The target is a HIT domain-containing protein from Burkholderiales.

Target sequence: MSCPLCEGDGGFVVARTPQFRVVRVVDGDEAQRFPAFYRLIWSAHVAEFSDLSVTDRHACMDAVTEIERTLRSLLAPTKVNIASLGNVVPHLHWHVVARFDWDSHFPAPIWAMPQRELGGPAVERLPLALARVDAAVLHSLTIAIR

Starting minibinder sequence: SIEEEIIKRMKEILEYLEELLELLEGKEIDPEEIEKTAEKLAKISGKNDNYRRLAYYIKEAVKEEGDEEFREVLIDVFEVMIEKLEEKIQ

A model of the two together, with the target as the first chain:
Amino acid sequence: MSCPLCEGDGGFVVARTPQFRVVRVVDGDEAQRFPAFYRLIWSAHVAEFSDLSVTDRHACMDAVTEIERTLRSLLAPTKVNIASLGNVVPHLHWHVVARFDWDSHFPAPIWAMPQRELGGPAVERLPLALARVDAAVLHSLTIAIR
Amino acid sequence: SIEEEIIKRMKEILEYLEELLELLEGKEIDPEEIEKTAEKLAKISGKNDNYRRLAYYIKEAVKEEGDEEFREVLIDVFEVMIEKLEEKIQ
């Protein structure tokens, strides 16, 4: 009946435009293991990236790019992962995840088997508070959409 | 009318944004005054809209002394949002 990304926020909303919202994942093991885990969620319920117009595809990817740039600049991750899956929730969304060689799954994808256990909360290893990262994401999107 | 009420609300938001920007640009940060004004902005802003998010971020920014980069980022965002809101009112 309902799409959870149509009916709910999909995370802690960091920024929004008429076309999409950017959220940070804050619930569950994923948030605990990967504290800088963002999603760009398209506002309209479309299933596939190619369902978007040329203009909307550009806006979507530019925004994903700005999230990645912000994570790289502030967190110096080993890598940023970008993925759009949607098998469980077929509503277009893009995962943008800062990855560190110390995280529980590196170099495996976050949805694979863990490779190690951390001695403490992953968020404590970040060089900045998440609120500052979130505000920087809002900033980069505000400038890019200008 | 509904249009008059929308414009009145936009003007209220604009006033709070301008007040917060002045407070952020001050040589001495007054965290109590920023928090008070940010709470007012949040109360008139819709859930999850960028104005309510700004109100949250500015409160976070003044908790930590000397984080000038965070403050500078927010000043830029406030400036852009003020400009966009002024365009909507006009």

All structures and effects on binding described here come from computation, not from measurement.

Step 1. What happens when the binder takes Asn50 to Gln, Tyr57 to Phe and Ala61 to Val, all in helix 3?

Prediction: The set is computed to be strongly unfavorable. Gln50 and Phe57 lose hydrogen bonds to the backbone of target Arg16 and Val14, respectively, while Val61 adds no steady contact. The starting design remains the incumbent, the best so far.

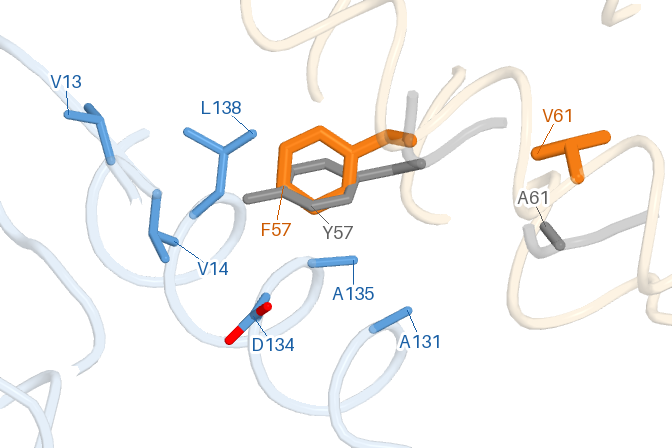
Binder Tyr57 to Phe and Ala61 to Val near target Val14 and Ala135, with old side chains gray, new ones orange and target residues blue. The close-ups each come from a single predicted structure, whose polar contacts are dashed; the text counts only contacts that most of the models share.

Step 2. How does Leu41 to Ile, in binder helix 2, fare?

Prediction: It is expected to reduce affinity sharply. Leu41 has no steady target contact, yet the variant cannot be placed reliably. The contacts do not explain this.

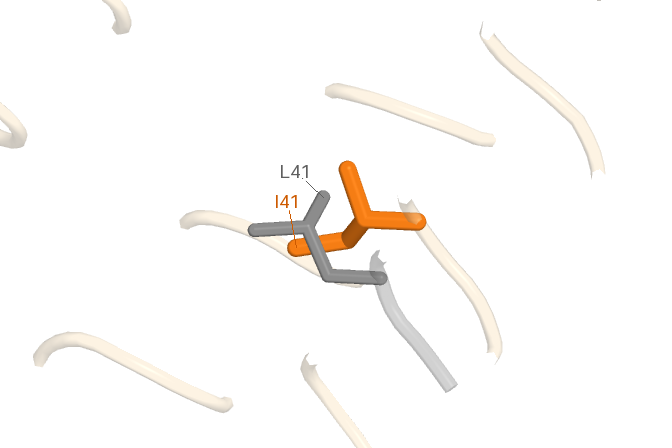
Binder Leu41 to Ile, with no target residue close enough to draw.

Step 3. What follows from binder Tyr57 to Asn, Asp67 to Tyr in a loop, and Glu83 to Asp in helix 4?

Prediction: Together they are predicted to be very harmful, and the binding mode becomes uncertain. Tyr57 originally rests against target Asp134, Ala135 and Leu138, while the two acids pair with target Arg132 and Arg146. Losing a ring, a charge and some reach may all contribute.

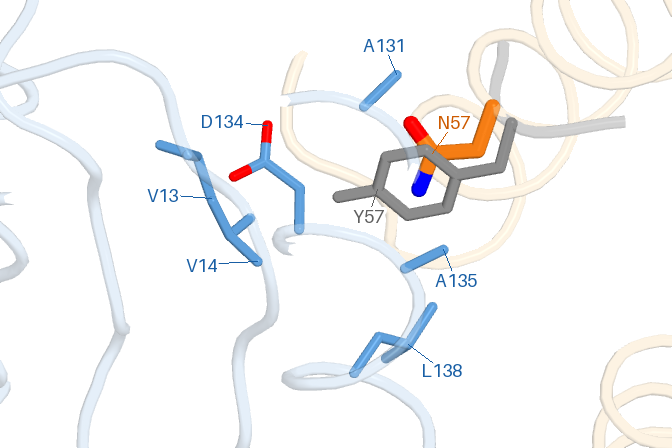
Binder Tyr57 to Asn, overlaid on the incumbent's pose, near target Val14 and Leu138.

Step 4. What if the binder gets Tyr51 to Pro, Phe70 to Leu and Met81 to Trp?

Prediction: A large drop in affinity is expected. Leu70, in helix 4, keeps target Arg132 but loses Ala135, and Trp81 only grazes the target, as methionine does. Proline may also distort helix 3.

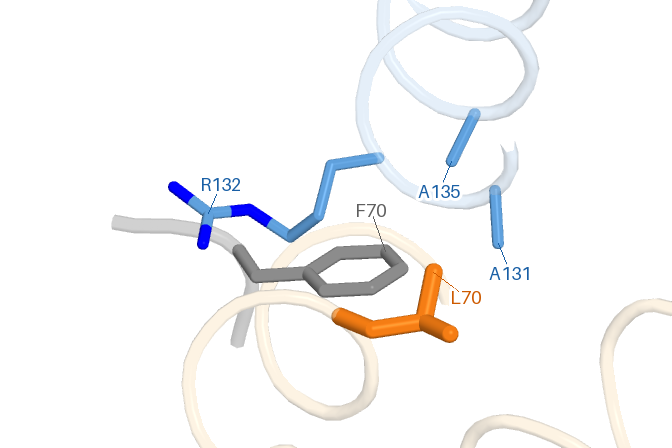
Binder Phe70 to Leu beside target Ala131, Arg132 and Ala135.

Step 5. What is the effect of binder Asn50 to Gln with Asp76 to Glu?

Prediction: The pair is computed to be highly unfavorable. The longer Glu76 reaches from helix 4 to hydrogen-bond with target His139, but Gln50 gives up the bond to target Arg16, and binder Leu54 leaves target Leu138.

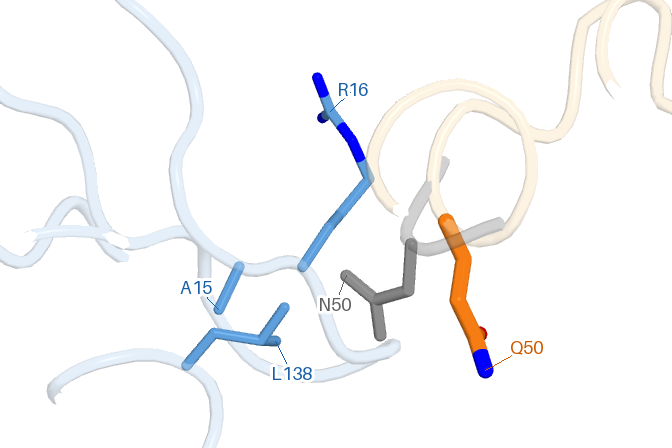
Binder Asn50 to Gln near target Ala15, Arg16 and Leu138.

Step 6. What does binder Tyr57 to Phe do alone?

Prediction: The mutation is predicted to be very harmful. The ring still meets target Asp134 and Leu138, but it loses Ala135 and has no hydroxyl to bond with the Val14 backbone. In this design, that bond probably helps anchor helix 3 to the target strand.

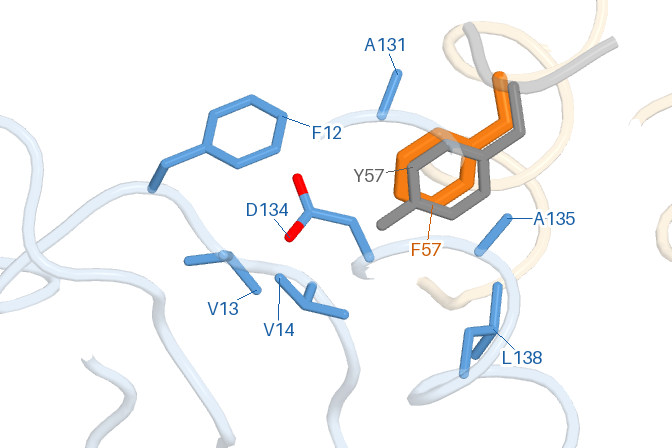
Binder Tyr57 to Phe among target Val14, Asp134 and Leu138.

Step 7. How about binder Leu54 to Phe, Tyr57 to Phe and Glu60 to Asp?

Prediction: These are expected to reduce affinity greatly, and no dependable pose emerges. Besides removing the hydroxyl, they enlarge a side chain touching target Leu138 and shorten one touching target Ala131.

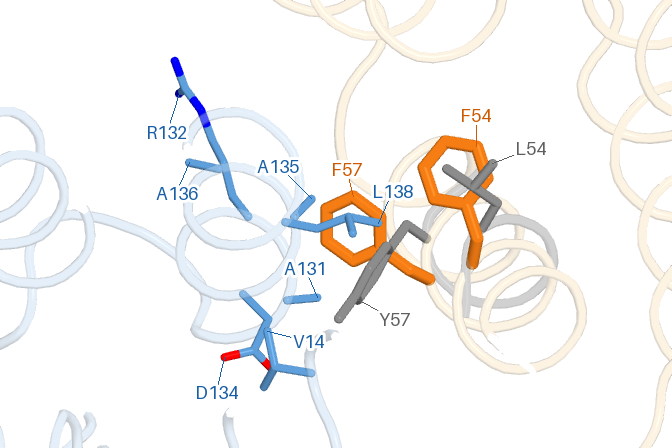
Binder Tyr57 to Phe and Leu54 to Phe, overlaid on the incumbent's pose, near target Ala135 and Leu138.

Step 8. Where do binder Tyr57 to Lys, Glu60 to Asp and Glu69 to Arg lead?

Prediction: The result is computed to be strongly unfavorable, with the binder's placement in doubt. Glu69 forms a salt bridge with target Arg132, which an arginine might repel, and lysine lacks the flat packing face of Tyr57.

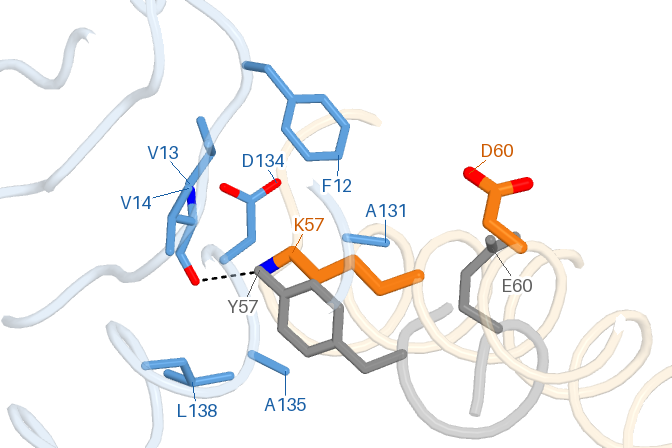
Binder Tyr57 to Lys and Glu60 to Asp with target Val14, Ala131 and Asp134.

Step 9. What comes of Lys84 to Arg in binder helix 4?

Prediction: It is expected to enhance affinity. Lysine only brushes the target, whereas arginine hydrogen-bonds to the backbone of target Thr142 and Ile145 and lies against Arg146. Its several donors seem to suit this helix end despite the nearby positive charge. This variant becomes the incumbent.

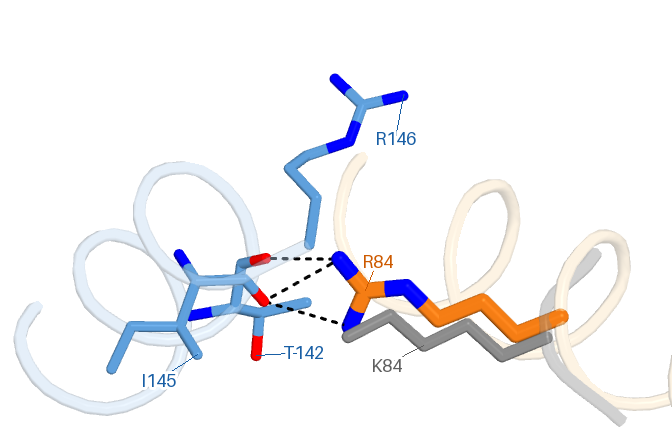
Binder Lys84 to Arg beside target Thr142, Ile145 and Arg146.

Step 10. How do binder Glu60 to Gln and Phe70 to Leu compare with the incumbent?

Prediction: They are predicted to be severely harmful, leaving no trustworthy pose. Both original residues touch target Ala131, and Phe70 also covers Arg132 and Ala135, a patch that leucine may be too small to span.

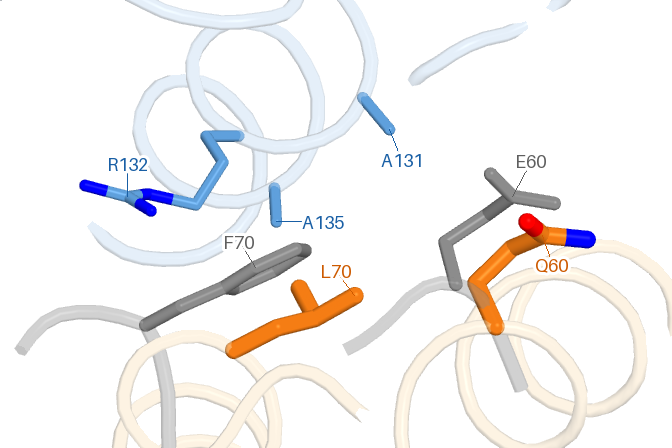
Binder Phe70 to Leu and Glu60 to Gln with target Ala131, Arg132 and Ala135.

Step 11. What happens with binder Asn50 to Tyr and Tyr57 to Ile?

Prediction: Affinity is expected to fall steeply, and the complex is uncertain. Both original side chains bond to the target strand's backbone. Isoleucine cannot do so, and tyrosine may be too long to stand in for asparagine.

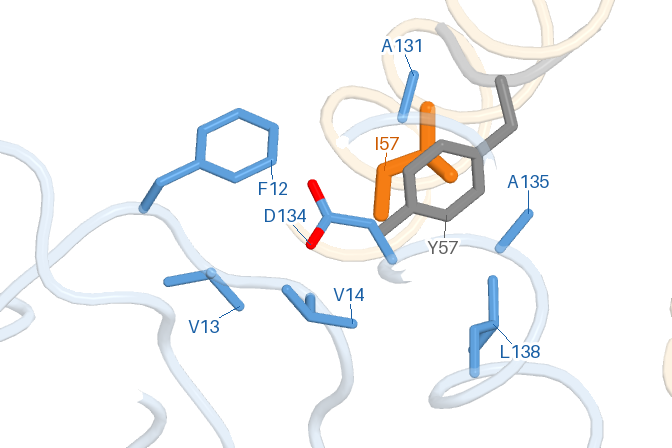
Binder Tyr57 to Ile with target Val14, Asp134 and Leu138.

Step 12. How does binder Tyr57 to Phe behave with Arg84 present?

Prediction: It is again computed to be strongly unfavorable. The ring keeps all its partners on the target helix, which points to the lost bond with target Val14 as a likely cause.

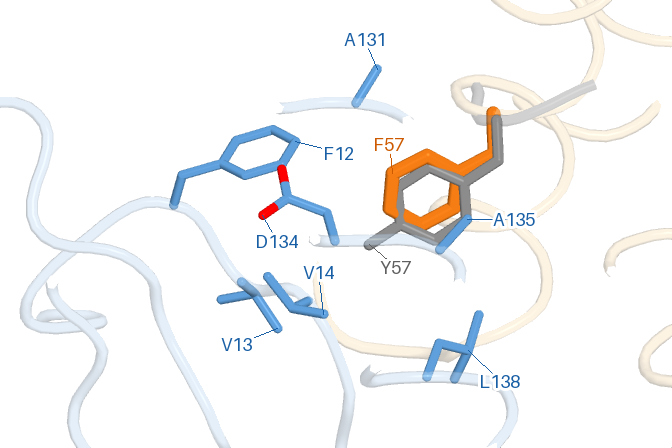
Binder Tyr57 to Phe near target Val14, Ala135 and Leu138.

Step 13. What about binder Asn50 to Trp, Val77 to Ile and Arg84 to Gln?

Prediction: The combination is predicted to be very harmful, and no clear binding mode is found. It replaces two side chains that bond to target backbone and adds bulk beside target His139. Their separate effects are unknown.

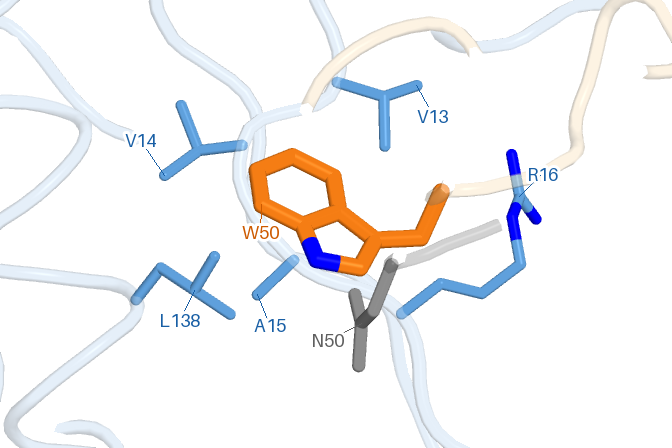
Binder Asn50 to Trp with target Val14, Arg16 and Leu138.

Step 14. What do binder Tyr56 to Phe and Asp76 to Glu bring?

Prediction: They are expected to reduce affinity substantially. Phe56 still meets target Phe12, and Glu76 retains the bond to target His139, so local contacts explain little. Elsewhere, binder Arg53 loses its bond to the target Val13 backbone.

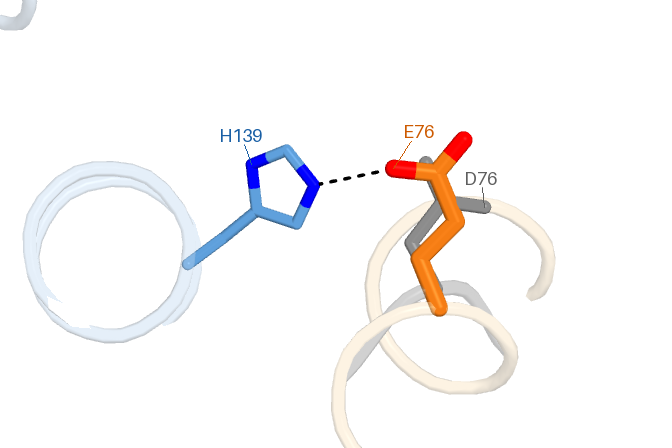
Binder Asp76 to Glu beside target His139.

Step 15. How does the binder respond to Arg53 to Asn in helix 3 and Val73 to Met in helix 4?

Prediction: The pair is computed to be favorable. Valine touches only target His139, while the longer, flexible methionine also covers Arg132, Ala135 and Ala136. Asn53 sheds arginine's packing but keeps the bond to target Val13, and binder Asp49 gains a salt bridge with target Arg16. Either mutation could be responsible, and both join the incumbent.

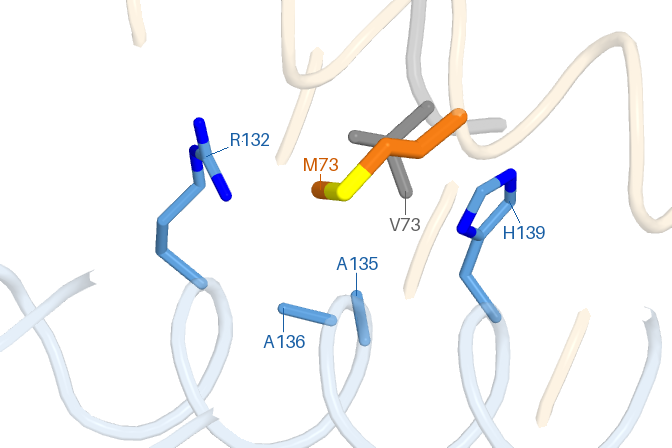
Binder Val73 to Met among target Arg132, Ala135, Ala136 and His139.

Step 16. What results from binder Glu64 to Asp, Asp67 to Glu and Leu74 to Glu?

Prediction: This set is predicted to be highly harmful. In the loop, Asp64 makes no steady contact and Glu67 keeps the salt bridge to target Arg132, but binder Glu69 loses its own. A charge replacing Leu74, which hardly meets the target, might disturb the binder's internal packing.

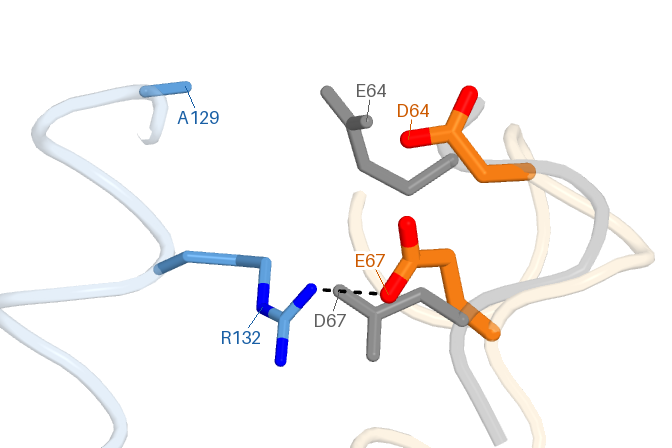
Binder Asp67 to Glu and Glu64 to Asp near target Ala129 and Arg132.

Step 17. What if the binder takes Asn50 to Phe, Asp67 to Trp and Phe70 to Leu?

Prediction: Much weaker binding is expected. Phe50 trades the bond to target Arg16 for nonpolar contact with Val14 and Leu138. Binder positions 67 and 70 both let go of target Arg132, costing a salt bridge and packing.

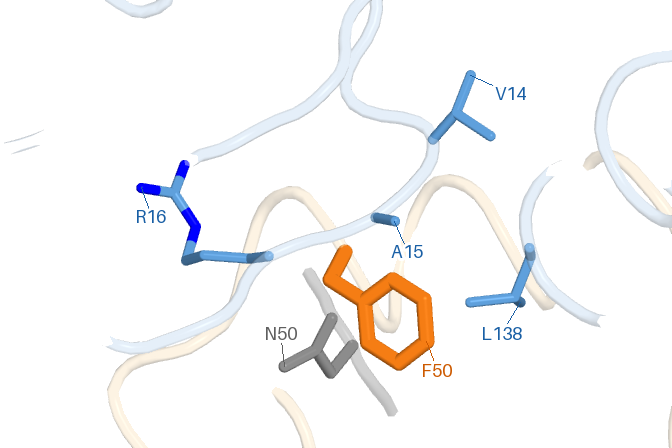
Binder Asn50 to Phe near target Val14, Arg16 and Leu138.

Step 18. How do binder Asn50 to Gln, Tyr57 to Phe and Ile58 to Ser fare?

Prediction: They are predicted to be helpful and enter the incumbent. Gln50 loses the bond to target Arg16 and Ser58 makes no steady contact, but binder Phe70 and Val77 gain target Ala131 and Thr142, respectively. Tyr57 already lacks its bond to target Val14 before this step, so its hydroxyl may now be dispensable. No single mutation can be credited.

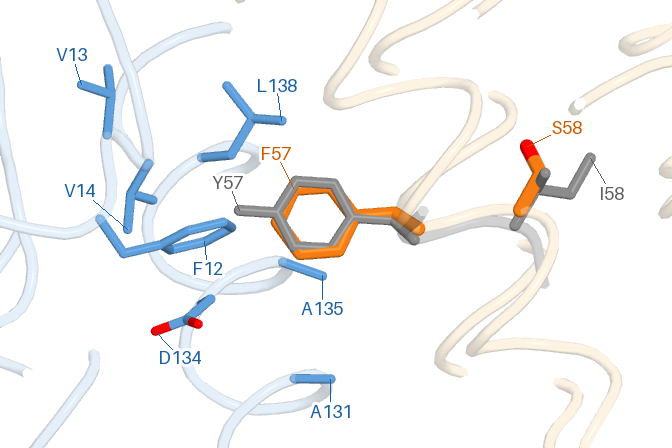
Binder Tyr57 to Phe and Ile58 to Ser near target Val14, Asp134 and Leu138.

The best design combines steps 9, 15 and 18. It is computed to be far more favorable than the start, with a confidently predicted interface.

Final sequence: SIEEEIIKRMKEILEYLEELLELLEGKEIDPEEIEKTAEKLAKISGKNDQYRNLAYFSKEAVKEEGDEEFREMLIDVFEVMIERLEEKIQ

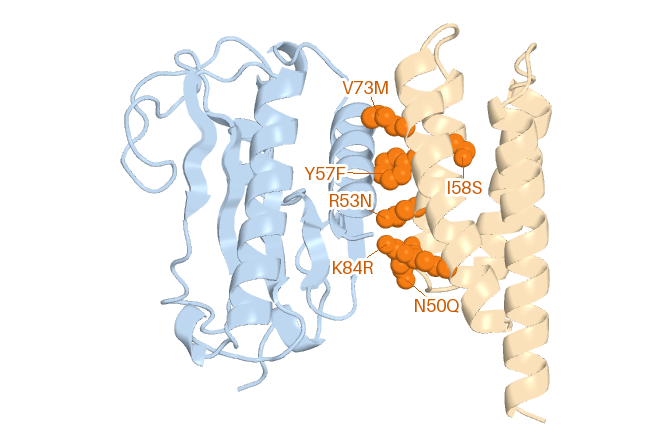
The final complex, with the target pale blue, the binder pale orange and side chains that differ from the start as orange spheres.

Along the target strand, the predictions favor a binder with an acid at 49 for Arg16, a hydrogen-bonding side chain at 53 for the Val13 and Val14 backbone, and tyrosine at 56 against Phe12. Over the target helix, they favor binder rings at 57 and 70, methionine at 73 and valines at 77 and 80. Binder acids at 67 and 69 pair with target Arg132, and binder Asp76 bonds to target His139. Arginine at binder position 84 is favored when introduced, although its contacts are not steady in the final model.

The predictions argue against removing the binder's Tyr57 hydroxyl while it bonds to the target strand, and against assuming that a position away from the interface, such as Leu41, is free to change. On evidence from combined mutations only, they also disfavor nonaromatic residues at binder positions 57 and 70 and loss of the acids that face target Arg132.